# An antibody Fv against an InsJ-like helix-turn-helix protein

The binder covered a largely helical patch on the insertion element IS150 protein InsJ-like helix-turn-helix domain-containing protein from Actinomycetes. The surface was rich in charged side chains, with a few hydrophobic ones at one edge.

Target sequence: MAKPTKKPYSFEFKARAVRRCLAGESKTDLAQELGLSTPKLLESWVRTYRNEGEEGLRPKRRGRPPRRAEGTADAPSELEKLRRENEYLAAENAYLKKLRALREQGHQ

Starting Fv: VH: QVQLQQSGAELVKPGASVKLSCKASGYTITSYLLYWVKQRPGQGLEWIGEISPKYGITNFNEKFKSKATLTVDKSSSTAYMQLSSLTSEDSAVYYCTRWNNRGYWGQGTLVTVSA VL: DIQMTQSPASLSVSVGETVTITCRASENVYNDLAWYQQKQGKSPQLLVYAASKLADGVPSRFSGSGSGTQYSLKINSLQSEDFGSYYCQHTWNLPFTFGGGTKLEIK

Here is the predicted structure of the unmutated complex.
Amino acid sequence: MAKPTKKPYSFEFKARAVRRCLAGESKTDLAQELGLSTPKLLESWVRTYRNEGEEGLRPKRRGRPPRRAEGTADAPSELEKLRRENEYLAAENAYLKKLRALREQGHQ
Amino acid sequence: QVQLQQSGAELVKPGASVKLSCKASGYTITSYLLYWVKQRPGQGLEWIGEISPKYGITNFNEKFKSKATLTVDKSSSTAYMQLSSLTSEDSAVYYCTRWNNRGYWGQGTLVTVSA
Amino acid sequence: DIQMTQSPASLSVSVGETVTITCRASENVYNDLAWYQQKQGKSPQLLVYAASKLADGVPSRFSGSGSGTQYSLKINSLQSEDFGSYYCQHTWNLPFTFGGGTKLEIK
């Protein structure tokens, strides 16, 4: 069976990478330098930092079931990444459906 | 509770500089980016730029790159924007905002440039 | 720079009507789009983020929709406190430009 493993990146590693991206370094070059699988990881970390602040970069804790909010928890950056990806795919699907409807009505 | 308290109105002459302040409370200023927005009377909103208070890194709308300078004093939790070489086109309300999905904005600072 | 074209520039409507304001981006902004309400003399207030998510405390009569380059803000059953100006803003790539605004006036 495939091992669906993600490399857990530390908060400090992501924060340094975000800092370098904010300073204008190429995400493609930086991903290669840091040994990241894709520059899209850097893009998502920068976007998360801008939308959620520094806490959005902290990893989600493993091995403990989620609890009702207690007011102090690391922001789950993986959950926010998945939500954004879901929202992008849903948005793209809605756009393509609208475009198809226009083509079926003879608008080109 | 999160608040961004901006400095008071400024009446300045053309060619001068002005430094506007934005004091953050209710959160750690180094945890979020701060943005600045311009609104001329009766006009829309213009994004000026951002600053990462933790790193001091800034990014600007190119239109404002030579006009605005952004800084942060972490010890006082206060962000600043200096506007230089003022002209009548710089007469506007200037907002600071903590960009995120909660949308916290300062109350705005009116700058009036008058001969 | 991504340009945001907002329409209409102004709109005169009565309380109880339903309004749709549109925003077109010059390129895909991938649902990184926000809507703001600004009442005269006040700071802008966030209504919608991520194209369709309501900010805390925003009444459910507001809704955002759209994808790609075309986005809309819908206001059902307008209330007297809804009159003012509305702005879209993309937050995809720097700079984070705003639409030109829509002034919503009471008829």
């Amino acid at each position: 069976m495939a091992k669906p493993t993600k490399k857990p990146y530390s908060f400090e590693f992501k924060a340094r990478a975000v800092r370098r991206c904010l300073a204008g370094e190429s995400k493609t070059d930086l991903a290669q330098e840091l040994g990241l699988s894709t520059p899209k990881l850097l893009e998502s970390w920068v976007r998360t930092y801008r939308n959620e602040g520094e806490e959005g970069l902290r990893p989600k804790r493993r091995g403990r079931p989620p609890r009702r909010a207690e007011g102090t928890a690391d922001a789950p950056s993986e959950l926010e990444k998945l939500r954004r990806e879901n929202e992008y795919l849903a948005a793209e699907n809605a756009y393509l459906k609208k475009l198809r409807a226009l083509r079926e009505q003879g608008h080109q | 509770q999160v608040q961004l308290q901006q400095s008071g109105a400024e009446l300045v002459k053309p060619g001068a500089s002005v430094k506007l302040s934005c004091k953050a409370s209710g959160y750690t200023i180094t945890s979020y980016l701060l943005y600045w927005v311009k609104q001329r009377p009766g006009q829309g909103l213009e994004w000026i730029g951002e600053i990462s208070p933790k790193y001091g890194i800034t990014n600007f709308n190119e239109k404002f790159k030579s006009k605005a300078t952004l800084t942060v004093d972490k010890s006082s939790s206060t962000a600043y924007m200096q506007l230089s070489s003022l002209t009548s086109e710089d007469s506007a309300v200037y907002y600071c905002t903590r960009w995120n999905n909660r949308g916290y904005w300062g109350q705005g600072t009116l700058v009036t440039v008058s001969a | 720079d991504i340009q945001m074209t907002q329409s209409p520039a102004s709109l005169s409507v009565s309380v109880g009507e339903t309004v749709t304001i549109t925003c077109r981006a010059s390129e895909n902004v991938y649902n990184d789009l926000a809507w703001y309400q600004q009442k005269q003399g006040k700071s802008p207030q966030l209504l919608v983020y991520a194209a369709s998510k309501l900010a805390d405390g925003v009444p459910s009569r507001f809704s955002g929709s759209g994808s790609g380059t075309q986005y809309s803000l819908k206001i059902n059953s307008l209330q007297s406190e809804d009159f003012g100006s509305y702005y879209c803003q993309h937050t995809w790539n720097l700079p984070f430009t705003f639409g030109g605004g829509t002034k919503l006036e009471i008829k």

All structures and effects described here were predicted by computation, and none was checked by experiment. Binder residues carry a VH or VL label and are numbered sequentially along each chain, without an antibody numbering scheme.

At the start, CDR-H2 lay against target R19, L22 and A23. Target R50 sat between VH L33 and VL F96 and paired with VH E50, while VH K54 and VL D32 formed salt bridges with target E54 and R47. Each variant was compared with the baseline, the best design up to that point.

## CDR-H2 and CDR-H1

The first variant combined VH Y55N and VH N59E. The tyrosine had rested on target R19, and the asparagine had hydrogen-bonded to the backbone of target L22. The predicted effect was strongly negative, with no reliable binding pose. Losing the ring or placing a carboxylate near the backbone could each have been responsible.

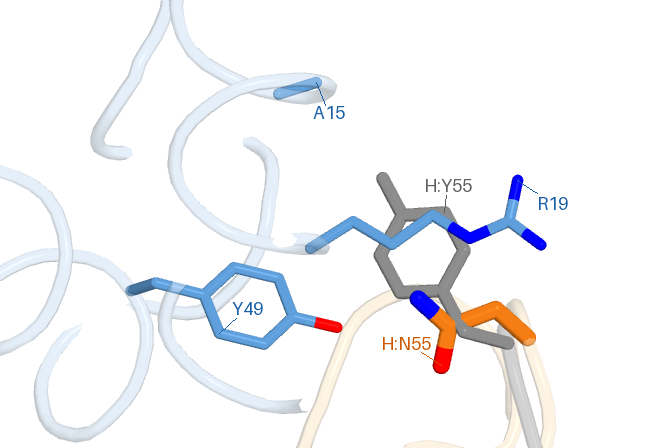
VH Y55N on the baseline pose near target A15, R19 and Y49, with the old side chain gray, the new one orange and target residues blue. The close-ups each come from a single predicted structure, whose polar contacts are dashed; the discussion ignores those that don't recur across predictions.

VH S31G removed the side chain of a CDR-H1 residue that made a backbone-to-backbone hydrogen bond with target E54. The predicted effect was neutral, and the baseline stayed. The pose changed but the bond survived, as might be expected of a main-chain contact.

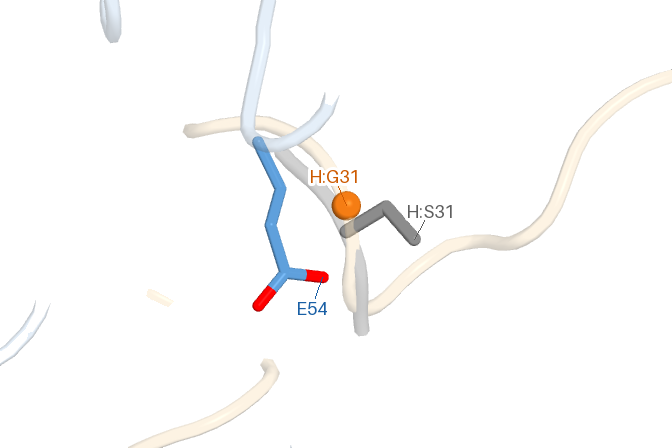
VH S31G beside target E54.

Next door, VH Y32W enlarged a ring that lay against target E52 and G53. This too was neutral in the prediction and was not kept. Tryptophan covered the same two residues in a shifted pose, so its extra area apparently added little.

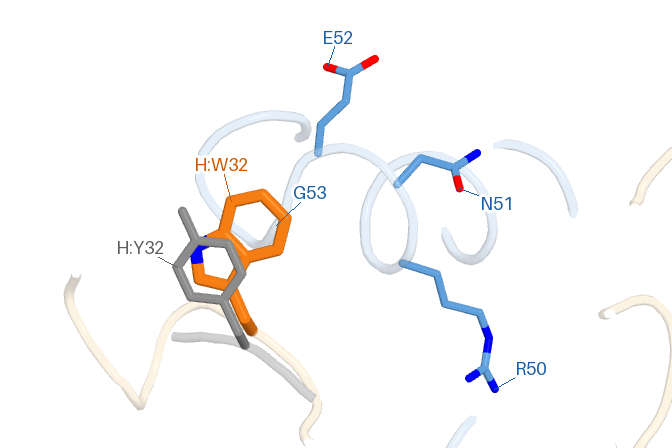
VH Y32W with target R50, N51, E52 and G53.

## Around target R47, R50 and N51

VH N100D in CDR-H3 was paired with VL L94G in CDR-L3. Both original residues grazed target R50, and the asparagine also brushed N51. The predicted effect was strongly negative, and the complex could not be placed with confidence. Such light contacts did not explain the loss, though the added charge or a more flexible loop may have mattered.

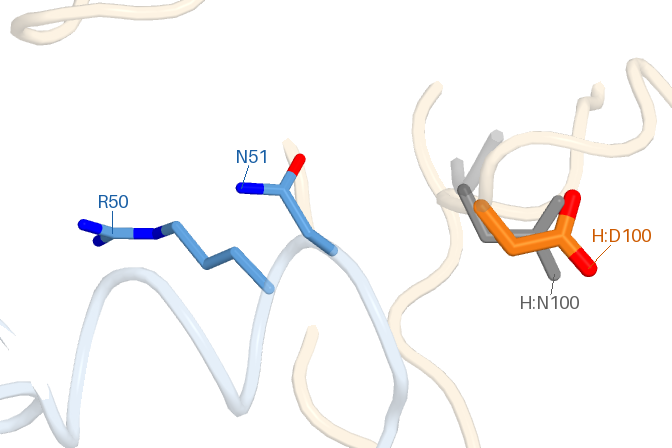
VH N100D on the baseline pose near target R50 and N51.

VH Y35W and VL D32L replaced a tyrosine at the fringe of target R50 and the aspartate that paired with target R47. Their predicted effect was negative, again without a dependable pose. Leucine cannot form that salt bridge, and tryptophan may have crowded the space near R50.

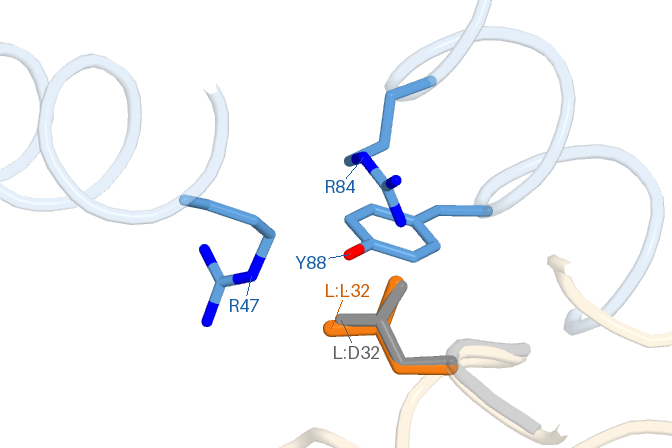
VL D32L on the baseline pose with target R47, R84 and Y88.

VH Y55K exchanged the ring on target R19 for lysine, while VL D32E lengthened the acidic partner of target R47. The prediction showed a strongly negative effect and no settled pose. Lysine beside arginine might be repelled, and the longer acid might be misplaced, but the two could not be separated.

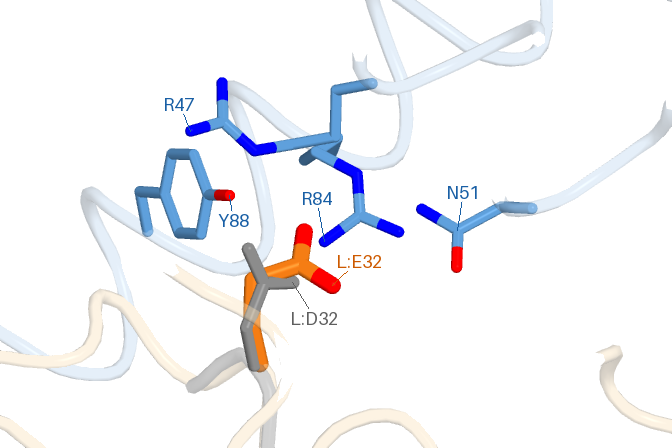
VL D32E on the baseline pose with target R47, N51, R84 and Y88.

Within CDR-H3, VH W99S and VH N101Y moved the aromatic bulk along the loop. The tryptophan had only skimmed target R50 and N51, and the asparagine only N51. The predicted effect was positive, and the pair entered the baseline.

VH S99 remained a marginal contact, but VH Y101 packed against target N51 and E52 and made a main-chain hydrogen bond with N51. In the shifted pose, VH Y35 bonded to the backbone of target R50, VH E50 packed against that arginine, and VL T91 bonded to target N51. Together the substitutions probably let the loop sit closer to the helix.

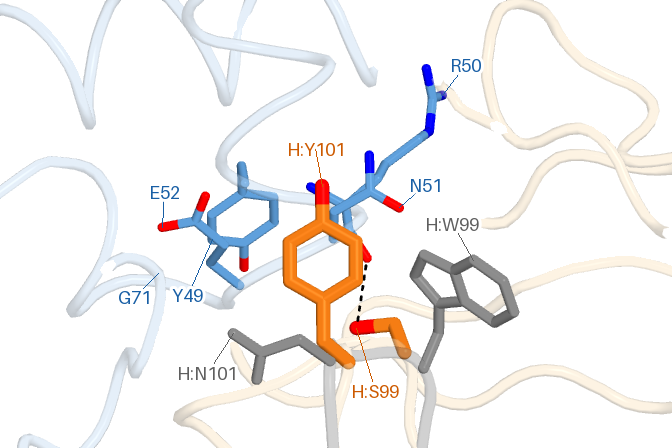
VH N101Y and VH W99S with target Y49, R50, N51, E52 and G71.

VH S99P altered that new serine, which lightly touched target R50, N51 and E52, and VL F96L replaced a ring resting on R50. Here the predicted effect was negative. The leucine made no lasting contact, and the VH Y35 and VH Y101 hydrogen bonds disappeared along with the packing of VH E50. Proline may have distorted the loop, or the arginine may have needed its aromatic neighbor.

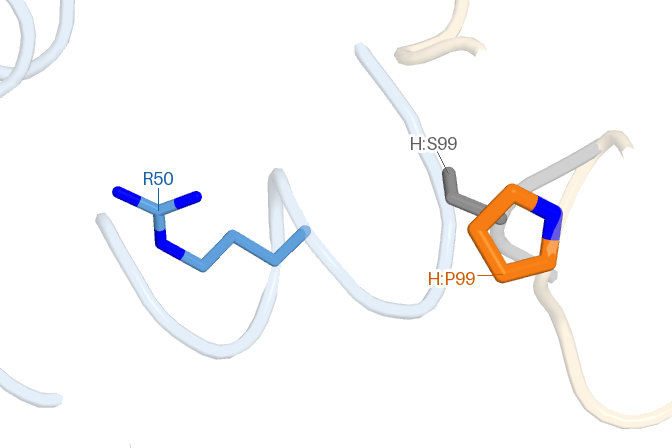
VH S99P beside target R50.

VL T91S removed a methyl group from the CDR-L3 residue bonded to target N51. The predicted effect was positive, and serine was carried forward. It kept the bond, and as the pose shifted VH Y101 gained another to target E52. The smaller side chain plausibly allowed a closer fit.

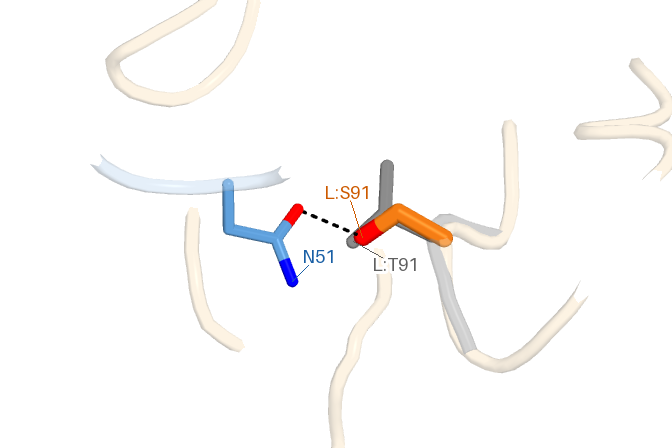
VL T91S beside target N51.

## CDR-L2, CDR-H1 and their neighbors

By now VL D32 only brushed target R47 and N51, while VL D56 in CDR-L2 formed a salt bridge with target R68. VL D32T with VL D56S neutralized both, and the predicted effect was strongly negative. Neither replacement held a steady contact. New hydrogen bonds from VH S99 and VL N93 to target R50 and R47 appeared, but VH Y101 lost its bond to target E52. Removing two acids from an arginine-rich interface was a likely cause.

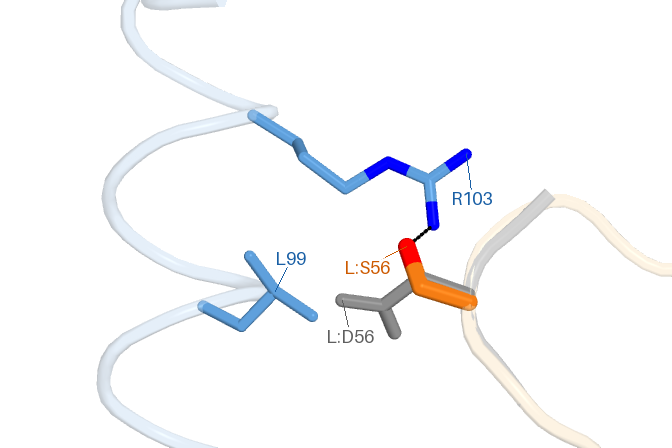
VL D56S with target L99 and R103.

VH L33A shortened the leucine that packed against target Y49 and R50. On its own it had a strongly negative predicted effect, leaving no credible pose. Alanine was probably too small to fill the space against the tyrosine ring and the arginine's aliphatic stem.

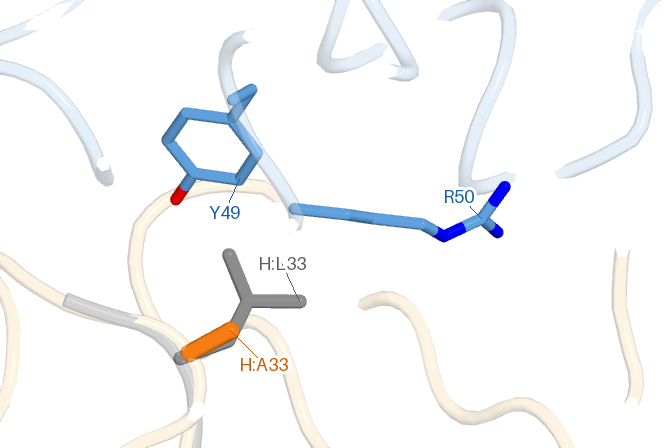
VH L33A on the baseline pose with target Y49 and R50.

VL L54F and VL S91Y put rings in place of two hydrogen-bonding residues, the leucine bonded through its backbone to target R68 and the serine to target N51. The effect was predicted to be negative. Phenylalanine lost contact, and tyrosine leaned on N51 without bonding to it. VH S99 gained a hydrogen bond, but VH Y35, VH N100 and VH Y101 each lost one, suggesting that added bulk disturbed the central fit.

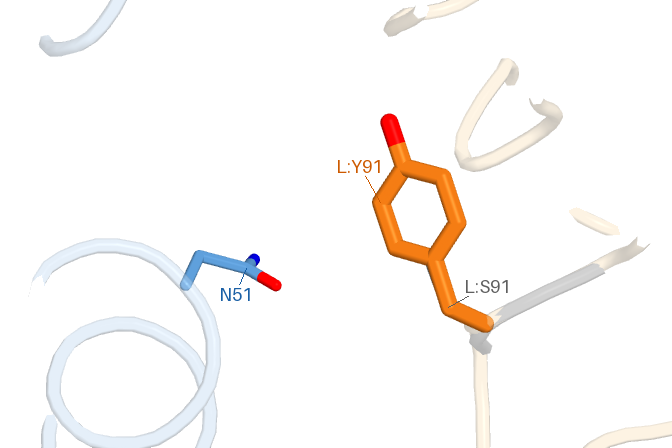
VL S91Y beside target N51.

VL N31H changed a CDR-L1 residue with no stable contact, and VL L54R revisited the position bonded to target R68. The predicted effect was neutral, so the baseline stood. Neither new residue engaged the target. The VL L54 bond thus seemed dispensable, which pointed tentatively to VL S91Y as the trouble in the preceding variant.

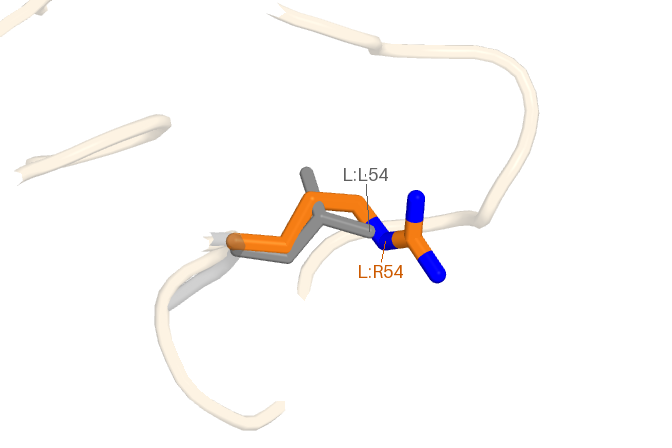
VL L54R, with no target residue near enough to be drawn.

VH Y32L and VH Y55V replaced the rings on target E52 and G53 and on target R19 with aliphatic side chains. A strongly negative effect was predicted. The binder adopted a different pose, with leucine against target R50, N51 and E52 and valine still on R19. Contact alone was apparently insufficient, and one or both sites may have needed a flat ring.

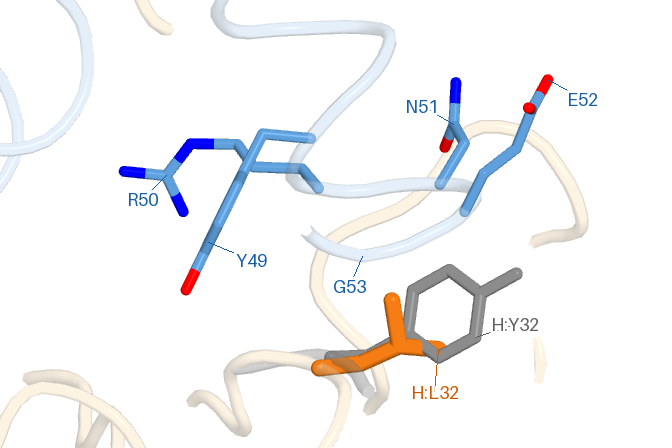
VH Y32L with target Y49, R50, N51, E52 and G53.

## The edges near target R68 and R19

VL Y49Q changed a framework tyrosine that packed against target R68. Its predicted effect was negative. Glutamine made no steady contact, and VH Y101 lost its bond to target E52. The ring probably gave the arginine a surface to lie on, helping to hold the pose.

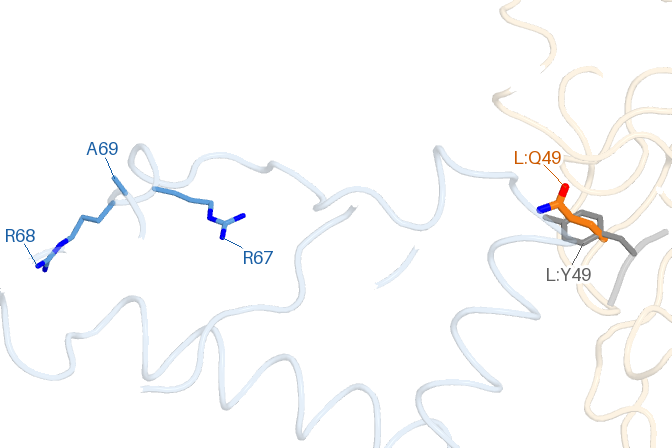
VL Y49Q with target R67, R68 and A69.

VH Y55F removed the hydroxyl from the ring on target R19, and VH T58S trimmed a residue that had no consistent contact. The predicted effect was positive, and both joined the baseline. Phenylalanine reached target A15, R19, L22 and Y49, and VH S52 gained packing against that tyrosine, while VH S58 stayed clear of the target. The less polar ring likely settled better into this hydrophobic patch, although it was not tried alone.

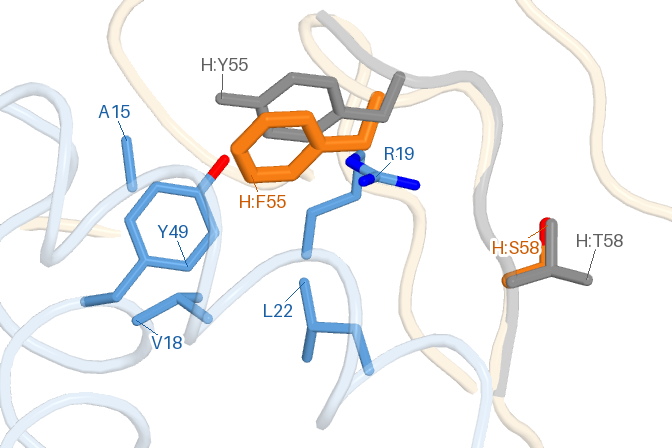
VH Y55F and VH T58S with target A15, V18, R19, L22 and Y49.

VH N100W replaced an asparagine that made a backbone bond with target N51 and packed against E70. It came with VL Y49V, at the tyrosine that now covered target R68 and A69 and bonded to the A69 backbone. Together they had a negative predicted effect. Tryptophan touched target E52 and E70 without the backbone bond, valine lost contact, and VH Y101 no longer packed against target N51 or E52. A new VH S99 hydrogen bond and a salt bridge from VL D32 to target R84 did not compensate. As with glutamine, losing the VL Y49 ring may have contributed.

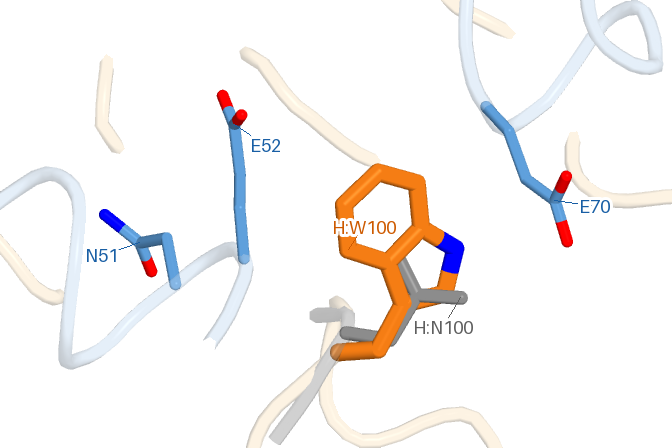
VH N100W with target N51, E52 and E70.

VH F55D put a charge where the ring covered target A15, R19, L22 and Y49. VL D56Y removed an aspartate that paired with target R68 and bonded through its backbone to T72. The predicted effect was strongly negative, and no convincing pose emerged. Burying an acid and giving up a salt bridge were both plausible costs.

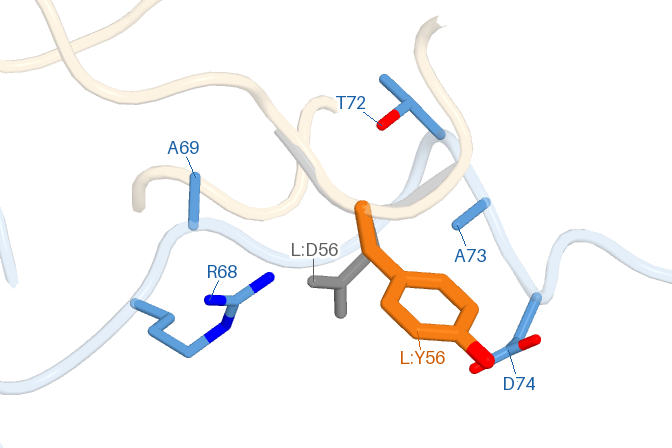
VL D56Y on the baseline pose with target R68, A69, T72, A73 and D74.

## The whole interface

The best design carried VH Y55F, T58S, W99S and N101Y, together with VL T91S. It was predicted to be far better than the start, with moderate confidence in the modelled interface.

Final Fv: VH: QVQLQQSGAELVKPGASVKLSCKASGYTITSYLLYWVKQRPGQGLEWIGEISPKFGISNFNEKFKSKATLTVDKSSSTAYMQLSSLTSEDSAVYYCTRSNYRGYWGQGTLVTVSA VL: DIQMTQSPASLSVSVGETVTITCRASENVYNDLAWYQQKQGKSPQLLVYAASKLADGVPSRFSGSGSGTQYSLKINSLQSEDFGSYYCQHSWNLPFTFGGGTKLEIK

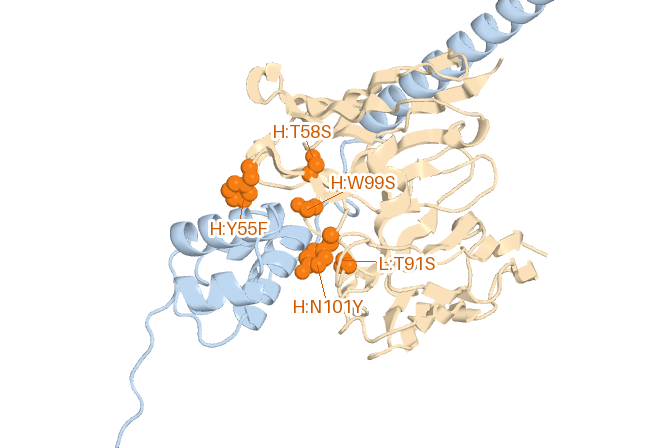
The final complex, with the target pale blue, the binder pale orange and side chains that differ from the start as orange spheres.

The predictions favored a close fit around target Y49 to E52. VH L33 supplied hydrophobic bulk, the clearest requirement from a single substitution, while acidic VH E50 and aromatic VH Y35 and VL F96 surrounded target R50. Target N51 was best met by a small hydroxyl side chain at VL 91, the backbone of VH N100 and tyrosine at VH 101, accompanied by serine at VH 99.

At the edges, they favored phenylalanine at VH 55 for the patch around target R19 and L22, a ring at VH 32, and VL Y49 with acidic VL D56 for target R68. They argued against shrinking VH L33 or removing the VL Y49 ring. On the weaker evidence of paired substitutions, they also disfavored non-aromatic residues at VH 55, bulk at VL 91, proline at VH 99, changes at VH 100, and loss of the VL acids near the target's arginines.